The target was a bacterial HNH domain-containing protein.

Target sequence: MIKIKKRAKPQILRDNAQQWTSEYLTALQQKNPVPNHIKYRYQNSEIKDALEEETSGKCAYCESKFKHIAFGDIEHILPKNKNARPELYVEWTNLTLSCEVCNRINKNDYYNPFDPLINPIEDEPDKYLMALGPFIYQVPGERKGEISIAILDLNRSDLIERRKEKIENLLPLVDKWKKETNETYKKLLHSQIKKEADSDKEFSFVISSYLKLINFYN

Starting minibinder sequence: RDELEERIEALLDYLRPQTRSRHGGSSSDRRKRYRRMIKGLEELLDLMDDDDDTLDNSDIVVLVVAIF

Predicted complex (target, then binder):
């Protein structure tokens, strides 16, 4: 999980967010379920495309890259249900992308204002999370980190295996960089390795943590 | 080296409570995996304490990755 920089609000939300929120809140006060044409307005290609750009097509929580982004992958960081934050239903800073496992299976409707998850838009995730190799754990005493790892299952076996593979693919290149005596070639190797920690790369949190722990930047 | 030791210790403090069966939702397989990780990390700390400048942080992190 890395911090996500919000980009410009899509025009469809600039024009409609206030009206859509008002109609959604009114519908929630009715005895009947919210009509689908109100409930799913946020499932829009303009909104999806903007979220894909700012997330680099990654899950906001686990950083797994999507093969295909579906409308069902649009995430409300704070839930839209009546007992949570329905007033944030189409708030731009409350929308992101998440994979099915992190969102629908694990997070679901989790809302506890006394034990919140890390918000990758409002928080700095590296204040709450650490990595050692492929494994993610809490900064000591940081309860947001503990809760986020547990609720999102951020160390599930498929994530551990994929993070491990990405680190292992770097090991030969790091070894070559350490041993390289030609300054031009050493700078090229350093630049190649450094790119894998970029925010647009899969699992950049654990890769940047790996590079930091091996004194790559010294 | 001291930072890497501190991170290993913090990870052990995180993992040790996770091996208890008292709170549901943790599988038996997950607890067994975490016990193996704890054992491996404790052995790595012992190796690091006995090692005098033969391993750098890159070498130690290779061993960490192998534990997982």
């Amino acid at each position: 999980m890395i911090k996500i920089k919000k980009r410009a609000k899509p025009q469809i939300l600039r024009d409609n967010a206030q009206q859509w929120t008002s109609e959604y809140l009114t519908a929630l006060q009715q005895k009947n379920p919210v009509p689908n044409h109100i409930k799913y307005r946020y499932q829009n290609s303009e909104i999806k495309d903007a979220l894909e750009e700012e997330t680099s097509g990654k899950c906001a929580y686990c950083e797994s890259k999507f093969k295909h982004i579906a409308f069902g992958d649009i995430e409300h960081i704070l839930p839209k249900n009546k007992n949570a934050r329905p007033e944030l239903y189409v708030e731009w800073t409350n929308l992101t992308l998440s994979c099915e496992v992190c969102n629908r299976i694990n997070k679901n409707d989790y809302y506890n204002p006394f034990d919140p998850l890390i918000n990758p838009i409002e928080d700095e995730p590296d204040k709450y999370l650490m990595a050692l190799g492929p494994f993610i754990y809490q900064v000591p005493g940081e309860r947001k980190g503990e809760i986020s790892i547990a609720i999102l299952d951020l160390n599930r076996s498929d994530l551990i295996e994929r993070r491990k593979e990405k680190i292992e693919n770097l090991l030969p290149l790091v070894d070559k960089w350490k041993k390289e005596t030609n300054e031009t070639y050493k700078k090229l190797l350093h630049s190649q390795i450094k790119k894998e920690a970029d925010s647009d790369k899969e699992f950049s949190f654990v890769i940047s943590s790996y590079l930091k722990l091996i004194n790559f930047y010294n | 080296r001291d930072e890497l030791e501190e991170r290993i210790e913090a990870l052990l403090d995180y993992l040790r409570p996770q091996t208890r069966s008292r709170h549901g939702g943790s599988s038996s397989d997950r607890r067994k995996r975490y016990r193996r990780m704890i054992k491996g990390l404790e052995e790595l700390l012992d190796l690091m304490d006995d090692d005098d400048d033969t391993l750098d942080n890159s070498d130690i992190v290779v061993l960490v990755v192998a534990i997982f």

All structures and effects described here were computed, with a model's score rather than an assay deciding each outcome.

The first candidate changed A to R at position 10, in the binder's first helix, and was predicted to be neutral. The alanine had only grazed the target's Y137 and P140, whereas the longer arginine packed against P140. That added contact brought no evident advantage, and the starting design remained the template, the best design so far and the basis for the next mutation.

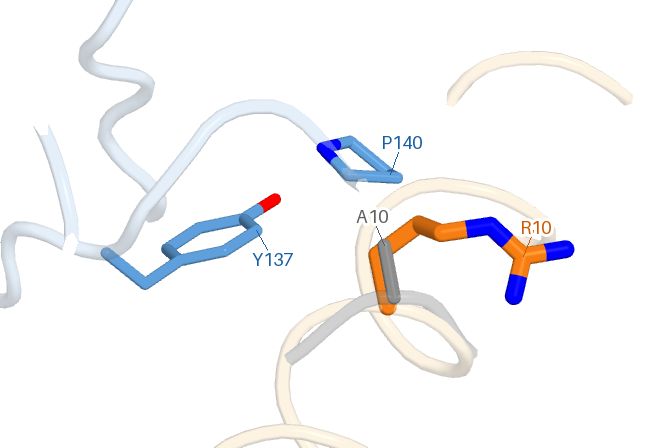
A to R at position 10 is shown with target Y137 and P140, with the old side chain in gray, the new one in orange and the target's residues in blue. Throughout, dashed lines are the polar contacts of just the one model drawn; the text follows the consensus of the predictions, so the two can differ.

The second candidate combined I to Y at position 8, in the first helix, with F to M at position 68, the binder's C-terminus. Predicted affinity fell sharply. Both positions kept their partners on the target, tyrosine lying against L132 and methionine against P134 and F135. Elsewhere, the binder's Y14 exchanged target Q138 for I149, A10 gained target Y137, and S58 formed a hydrogen bond with target K178. These contacts did not explain the loss, and this candidate alone could not assign it to either mutation.

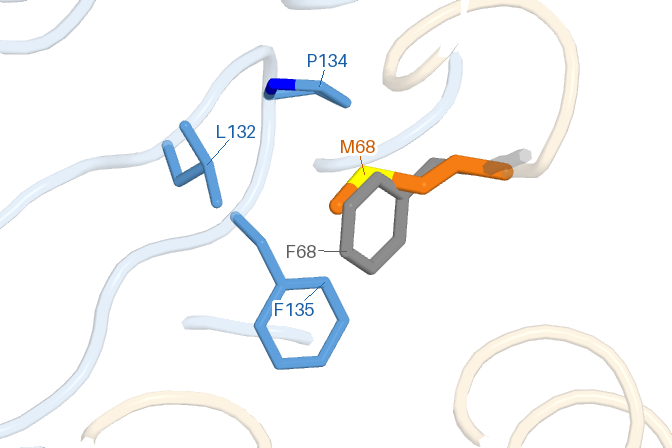
F to M at position 68 is shown with target L132, P134 and F135.

Changing L to I at position 15, farther along the first helix, left predicted affinity about where it was. Isoleucine packed against the target's F135 just as leucine had. The two side chains share their size and nonpolar character, and the aromatic ring seemed indifferent to where the branch fell. The template kept its leucine.

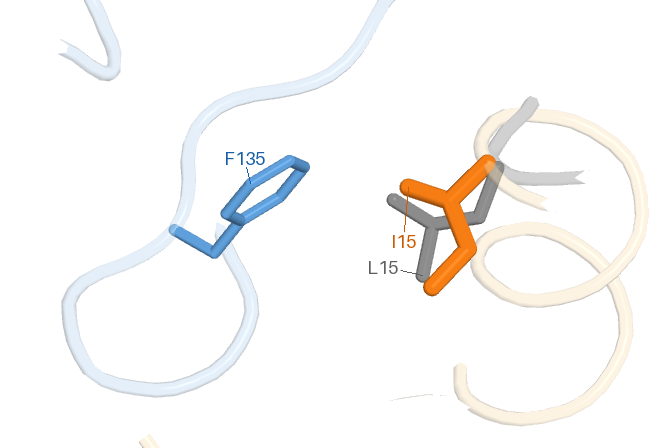
L to I at position 15 is shown with target F135.

The fourth candidate carried L to Q at position 11, in the first helix, and A to S at position 66, in the third. It was far less likely to bind, by the model, which could no longer place the binder with confidence. In the template, L11 had rested among the target's L132, F135 and Y137, while A66 had only brushed target K164. Burying a polar amide among hydrophobic side chains is usually costly, so glutamine was the likelier cause, although the two mutations were not separated.

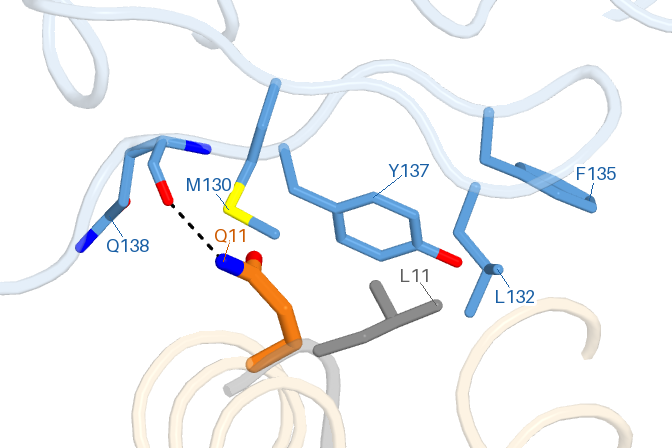
L to Q at position 11 is shown with target M130, L132, F135, Y137 and Q138.

V to K at position 64, in the third helix, was predicted to be neutral. Valine had packed against the target's L132; lysine left that partner and made only glancing contact with target E168 and L171. The binder also shifted on the surface. Its L4 and R7 lost target L213, and R7 lost its backbone hydrogen bond with target Y137, but R7 and A10 gained target P140 and L11 gained target Q138. The gains may have offset the losses, so a similar outcome concealed a different fit. The template was unchanged.

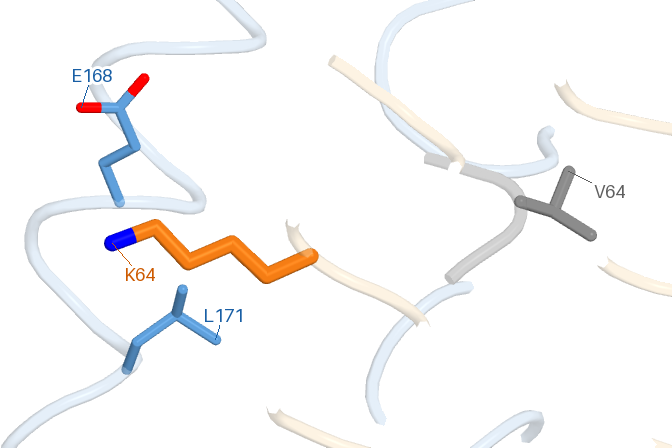
V to K at position 64 is shown with target E168 and L171, with the old binder laid onto the new pose.

The sixth candidate changed L to Q at position 15 and was far inferior by the score. Glutamine scarcely reached the target's F135, against which leucine had packed. The neighboring binder residue Y14 also lost target F135 and Y137, and a new contact between binder L41 and target L132 did not make up for it. Since isoleucine had been tolerated here, the position appeared to need a hydrophobic side chain, perhaps in part to keep Y14 seated.

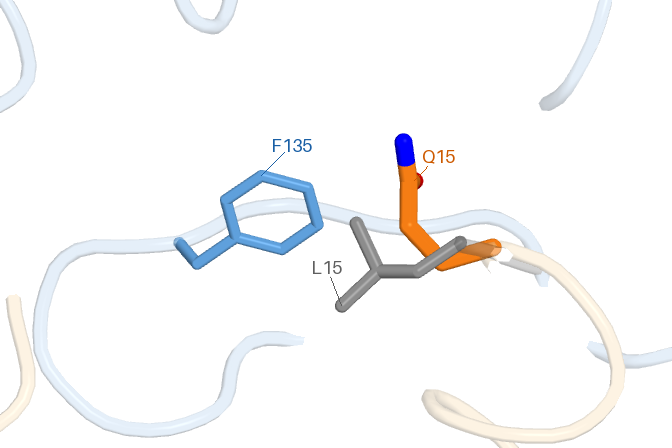
L to Q at position 15 is shown with target F135.

Next came I to T at position 8 together with Y to R at position 34, in the second helix, a pair predicted to be strongly deleterious. The smaller, more polar threonine kept only a marginal contact with the target's L132. Arginine made no stable contact with the target, where tyrosine had packed against F135. The salt bridge from binder R30 to target D153 disappeared as well, though binder S58 gained a hydrogen bond with target K178. Each mutation had withdrawn packing from the same hydrophobic patch, and either or both could have been responsible.

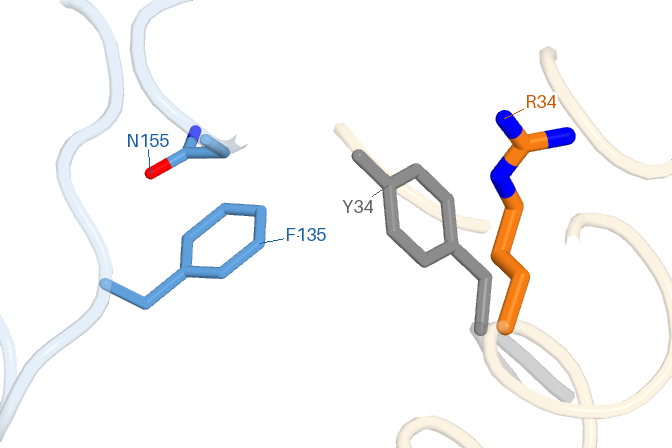
Y to R at position 34 is shown with target F135 and N155.

The eighth candidate made F to M at position 68 by itself, and was about as likely to bind as the template, by the model. The flexible, nonpolar methionine preserved phenylalanine's packing on the target's P134 and F135 and also reached L132. Binder Y14 again traded target Q138 for I149, and it formed a hydrogen bond with target N155. The mutation was not retained, but it clarified the second candidate, whose loss could now be traced to tyrosine at position 8, alone or in combination with the methionine. The bulky ring may have fitted poorly in the space that isoleucine occupied.

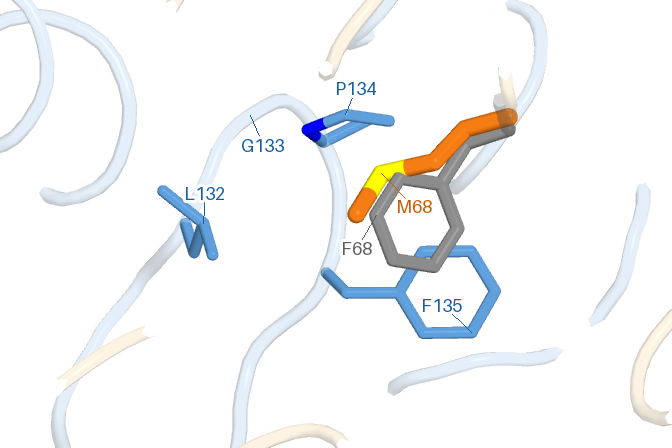
F to M at position 68 is shown with target L132, G133, P134 and F135.

With V to S at position 65, in the third helix, predicted affinity fell. Valine had packed against K164, I167 and E168 on a target helix, while serine only skimmed G133, P134, K164 and I167. Binder R30 lost its salt bridge to target D153, and binder S58 lost its packing on target K178. Lysine and glutamate have nonpolar stems beneath their charged tips, and valine probably covered these and the isoleucine better than a small hydroxyl-bearing side chain could.

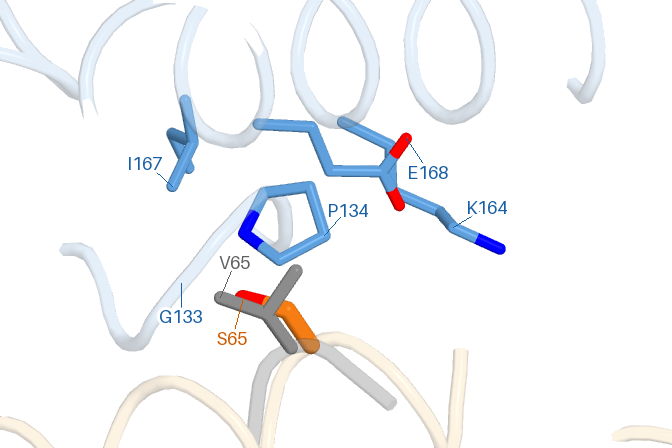
V to S at position 65 is shown with target G133, P134, K164, I167 and E168.

The tenth candidate changed R to I at position 33, in the second helix, and was level with the template by the score. Arginine had made only fleeting contact with the target's S157 and I160, and isoleucine made none that persisted. There was apparently little to lose at this peripheral position, and a hydrophobic side chain offered nothing without a surface to rest on. The arginine stayed.

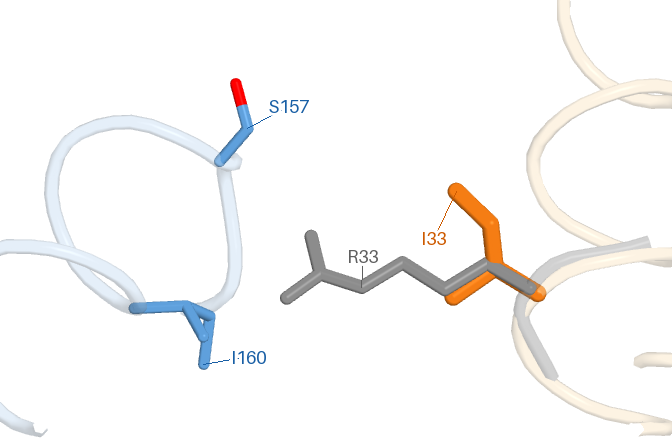
R to I at position 33 is shown with target S157 and I160.

L to Q at position 11 was then paired with F to W at position 68, and predicted affinity dropped steeply. The model found no reliable arrangement of the complex, so no new contacts could be compared with those of L11 on the target's L132, F135 and Y137, or of F68 on its P134 and F135. Glutamine at position 11 had now accompanied this result with two different partner mutations. That strengthened the case against it without isolating it, and left the effect of tryptophan unknown.

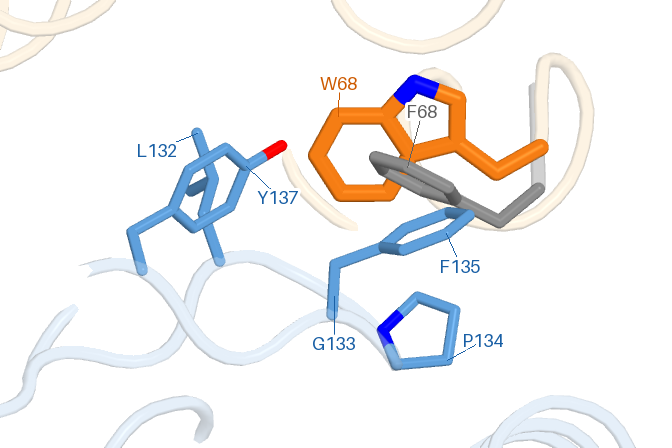
F to W at position 68 is shown with target L132, G133, P134, F135 and Y137.

The twelfth candidate, D to W at position 59 in the third helix, was predicted to be deleterious. Aspartate had lain just within reach of the target's K178, whereas tryptophan found no lasting partner. The adjacent binder residue S58 gained a hydrogen bond with K178 but lost its packing on target I214. Removing a negative charge near the lysine may have mattered, and the large ring returned no packing in exchange.

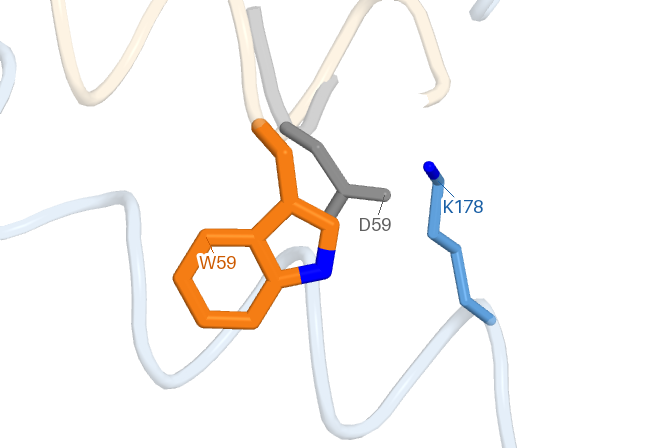
D to W at position 59 is shown with target K178.

The thirteenth candidate made two mutations early in the first helix, E to D at position 3 and R to E at position 7, and predicted affinity hardly moved. Neither acidic residue at position 3 engaged the target consistently. Glutamate at position 7 packed against the target's M130 and L213, as arginine had, and the position still formed a hydrogen bond with target Y137. Tolerance of a reversed charge suggested that this site used mainly the nonpolar stem of the side chain. Neither mutation was carried forward.

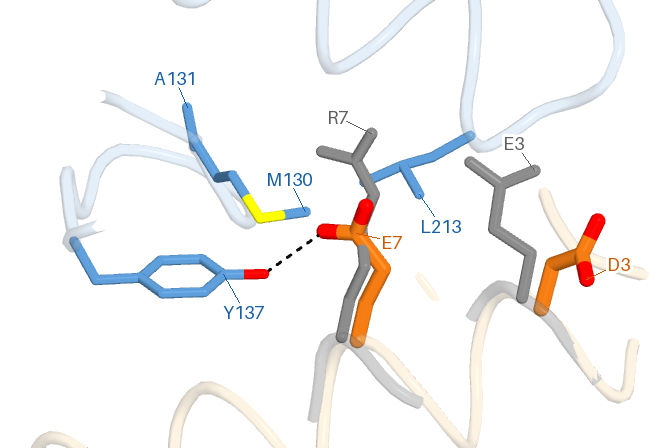
R to E at position 7 and E to D at position 3 are shown with target M130, A131, Y137 and L213.

At the same two sites, the next candidate changed E to M at position 3 and R to F at position 7. Predicted affinity rose. Methionine packed against the target's K212 and L213, where glutamate had made no regular contact. Phenylalanine retained both the packing on target M130 and L213 and the backbone hydrogen bond with target Y137. In addition, binder A10 settled against target M130 and P140, and binder S58 formed a hydrogen bond with target K178. Nonpolar side chains plausibly covered this methionine and leucine surface better than charged ones, though the share of each mutation was unknown. This candidate became the template.

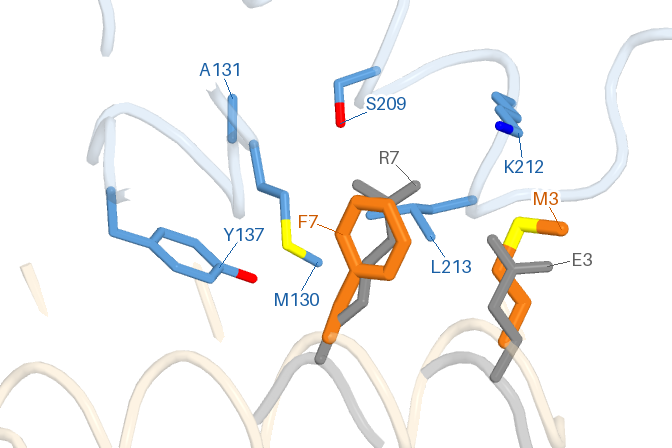
R to F at position 7 and E to M at position 3 are shown with target M130, A131, Y137, S209, K212 and L213.

The fifteenth candidate added Y to I at position 34 and S to V at position 58, in the third helix, and was far inferior to the new template by the score. Isoleucine lost the contact that tyrosine had made with the target's F135. Valine kept target K178 and I214 and reached V174, but could not form serine's hydrogen bond with K178. Binder Y14 and L15 also came away from F135, despite new contacts along their helix with target A131, Y137 and N155. The two mutations could not be disentangled, but as in the seventh candidate, a large predicted loss had accompanied the removal of Y34, hinting that it helped organize the packing around F135. Both were discarded.

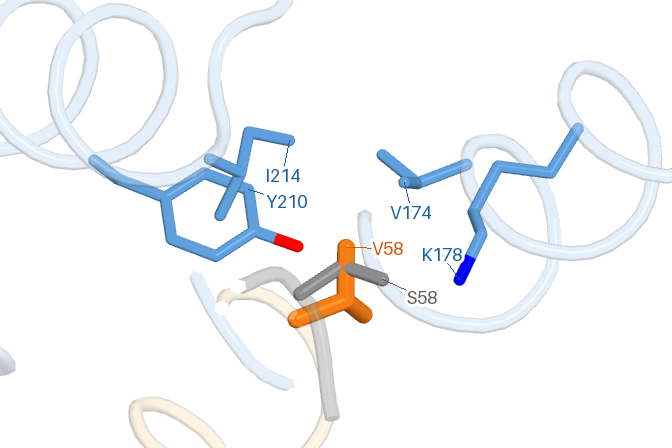
S to V at position 58 is shown with target V174, K178, Y210 and I214.

V to Y at position 61, in the third helix, was predicted to be beneficial. Valine had packed against the target's Y210 and I214. Tyrosine kept both, extended to target G133 and L213, and formed a hydrogen bond with the backbone of G133. The ring seemed to fill space that valine had left open, while its hydroxyl found a polar partner. The predicted gain came even though binder D59 now lay near the like-charged target D175, R30 lost its salt bridge to target D153, and S58 lost its packing on target K178. The mutation joined the template.

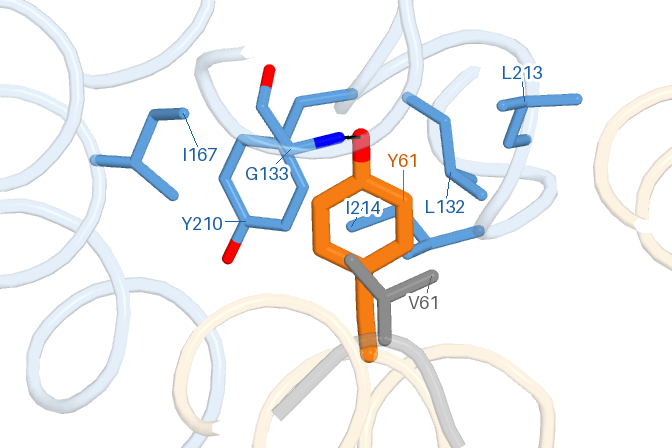
V to Y at position 61 is shown with target L132, G133, I167, Y210, L213 and I214.

This was the best design overall, carrying E to M at position 3, R to F at position 7 and V to Y at position 61. It was far superior to the starting design by the score, and its interface was predicted with confidence.

Final minibinder sequence: RDMLEEFIEALLDYLRPQTRSRHGGSSSDRRKRYRRMIKGLEELLDLMDDDDDTLDNSDIYVLVVAIF

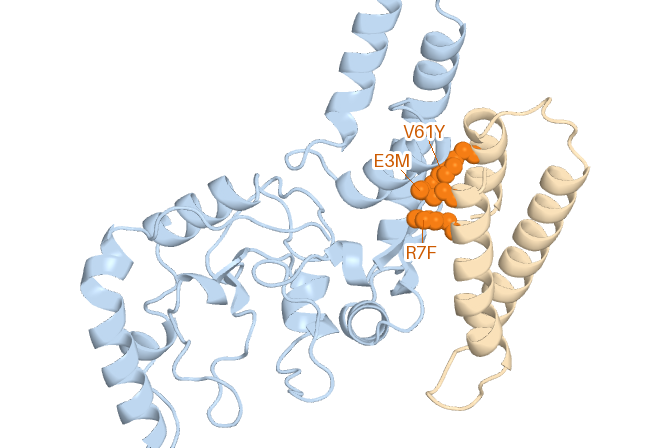
The whole final complex is shown with the target in pale blue, the binder in pale orange and the side chains that differ from the start as orange spheres.

The predictions favored a binder that enclosed the target's hydrophobic patch of L132, F135 and Y137. This called for aliphatic side chains at binder positions 8 and 11, leucine or isoleucine at 15, tyrosines at 14 and 34, and phenylalanine or methionine at 68. Of these, the evidence for positions 8, 11 and 34 came from paired mutations, and position 14 was never varied. The model also preferred the nonpolar pair M3 and F7 over the target's M130 and L213, tyrosine at 61 bridging target G133 and the helix bearing Y210 and I214, and valine over serine at 65. Beside target K178, the best design kept the polar side chains D56, S58 and D59.

The changes to avoid, by these predictions, were polar replacements within the hydrophobic patch, especially at positions 11 and 15, tyrosine at 8, loss of the aromatic ring at 34, and tryptophan at 59. The mutations tried at 10, 33 and 64 made little difference. Added bulk was favored where it met target surface and left the packing around F135 intact.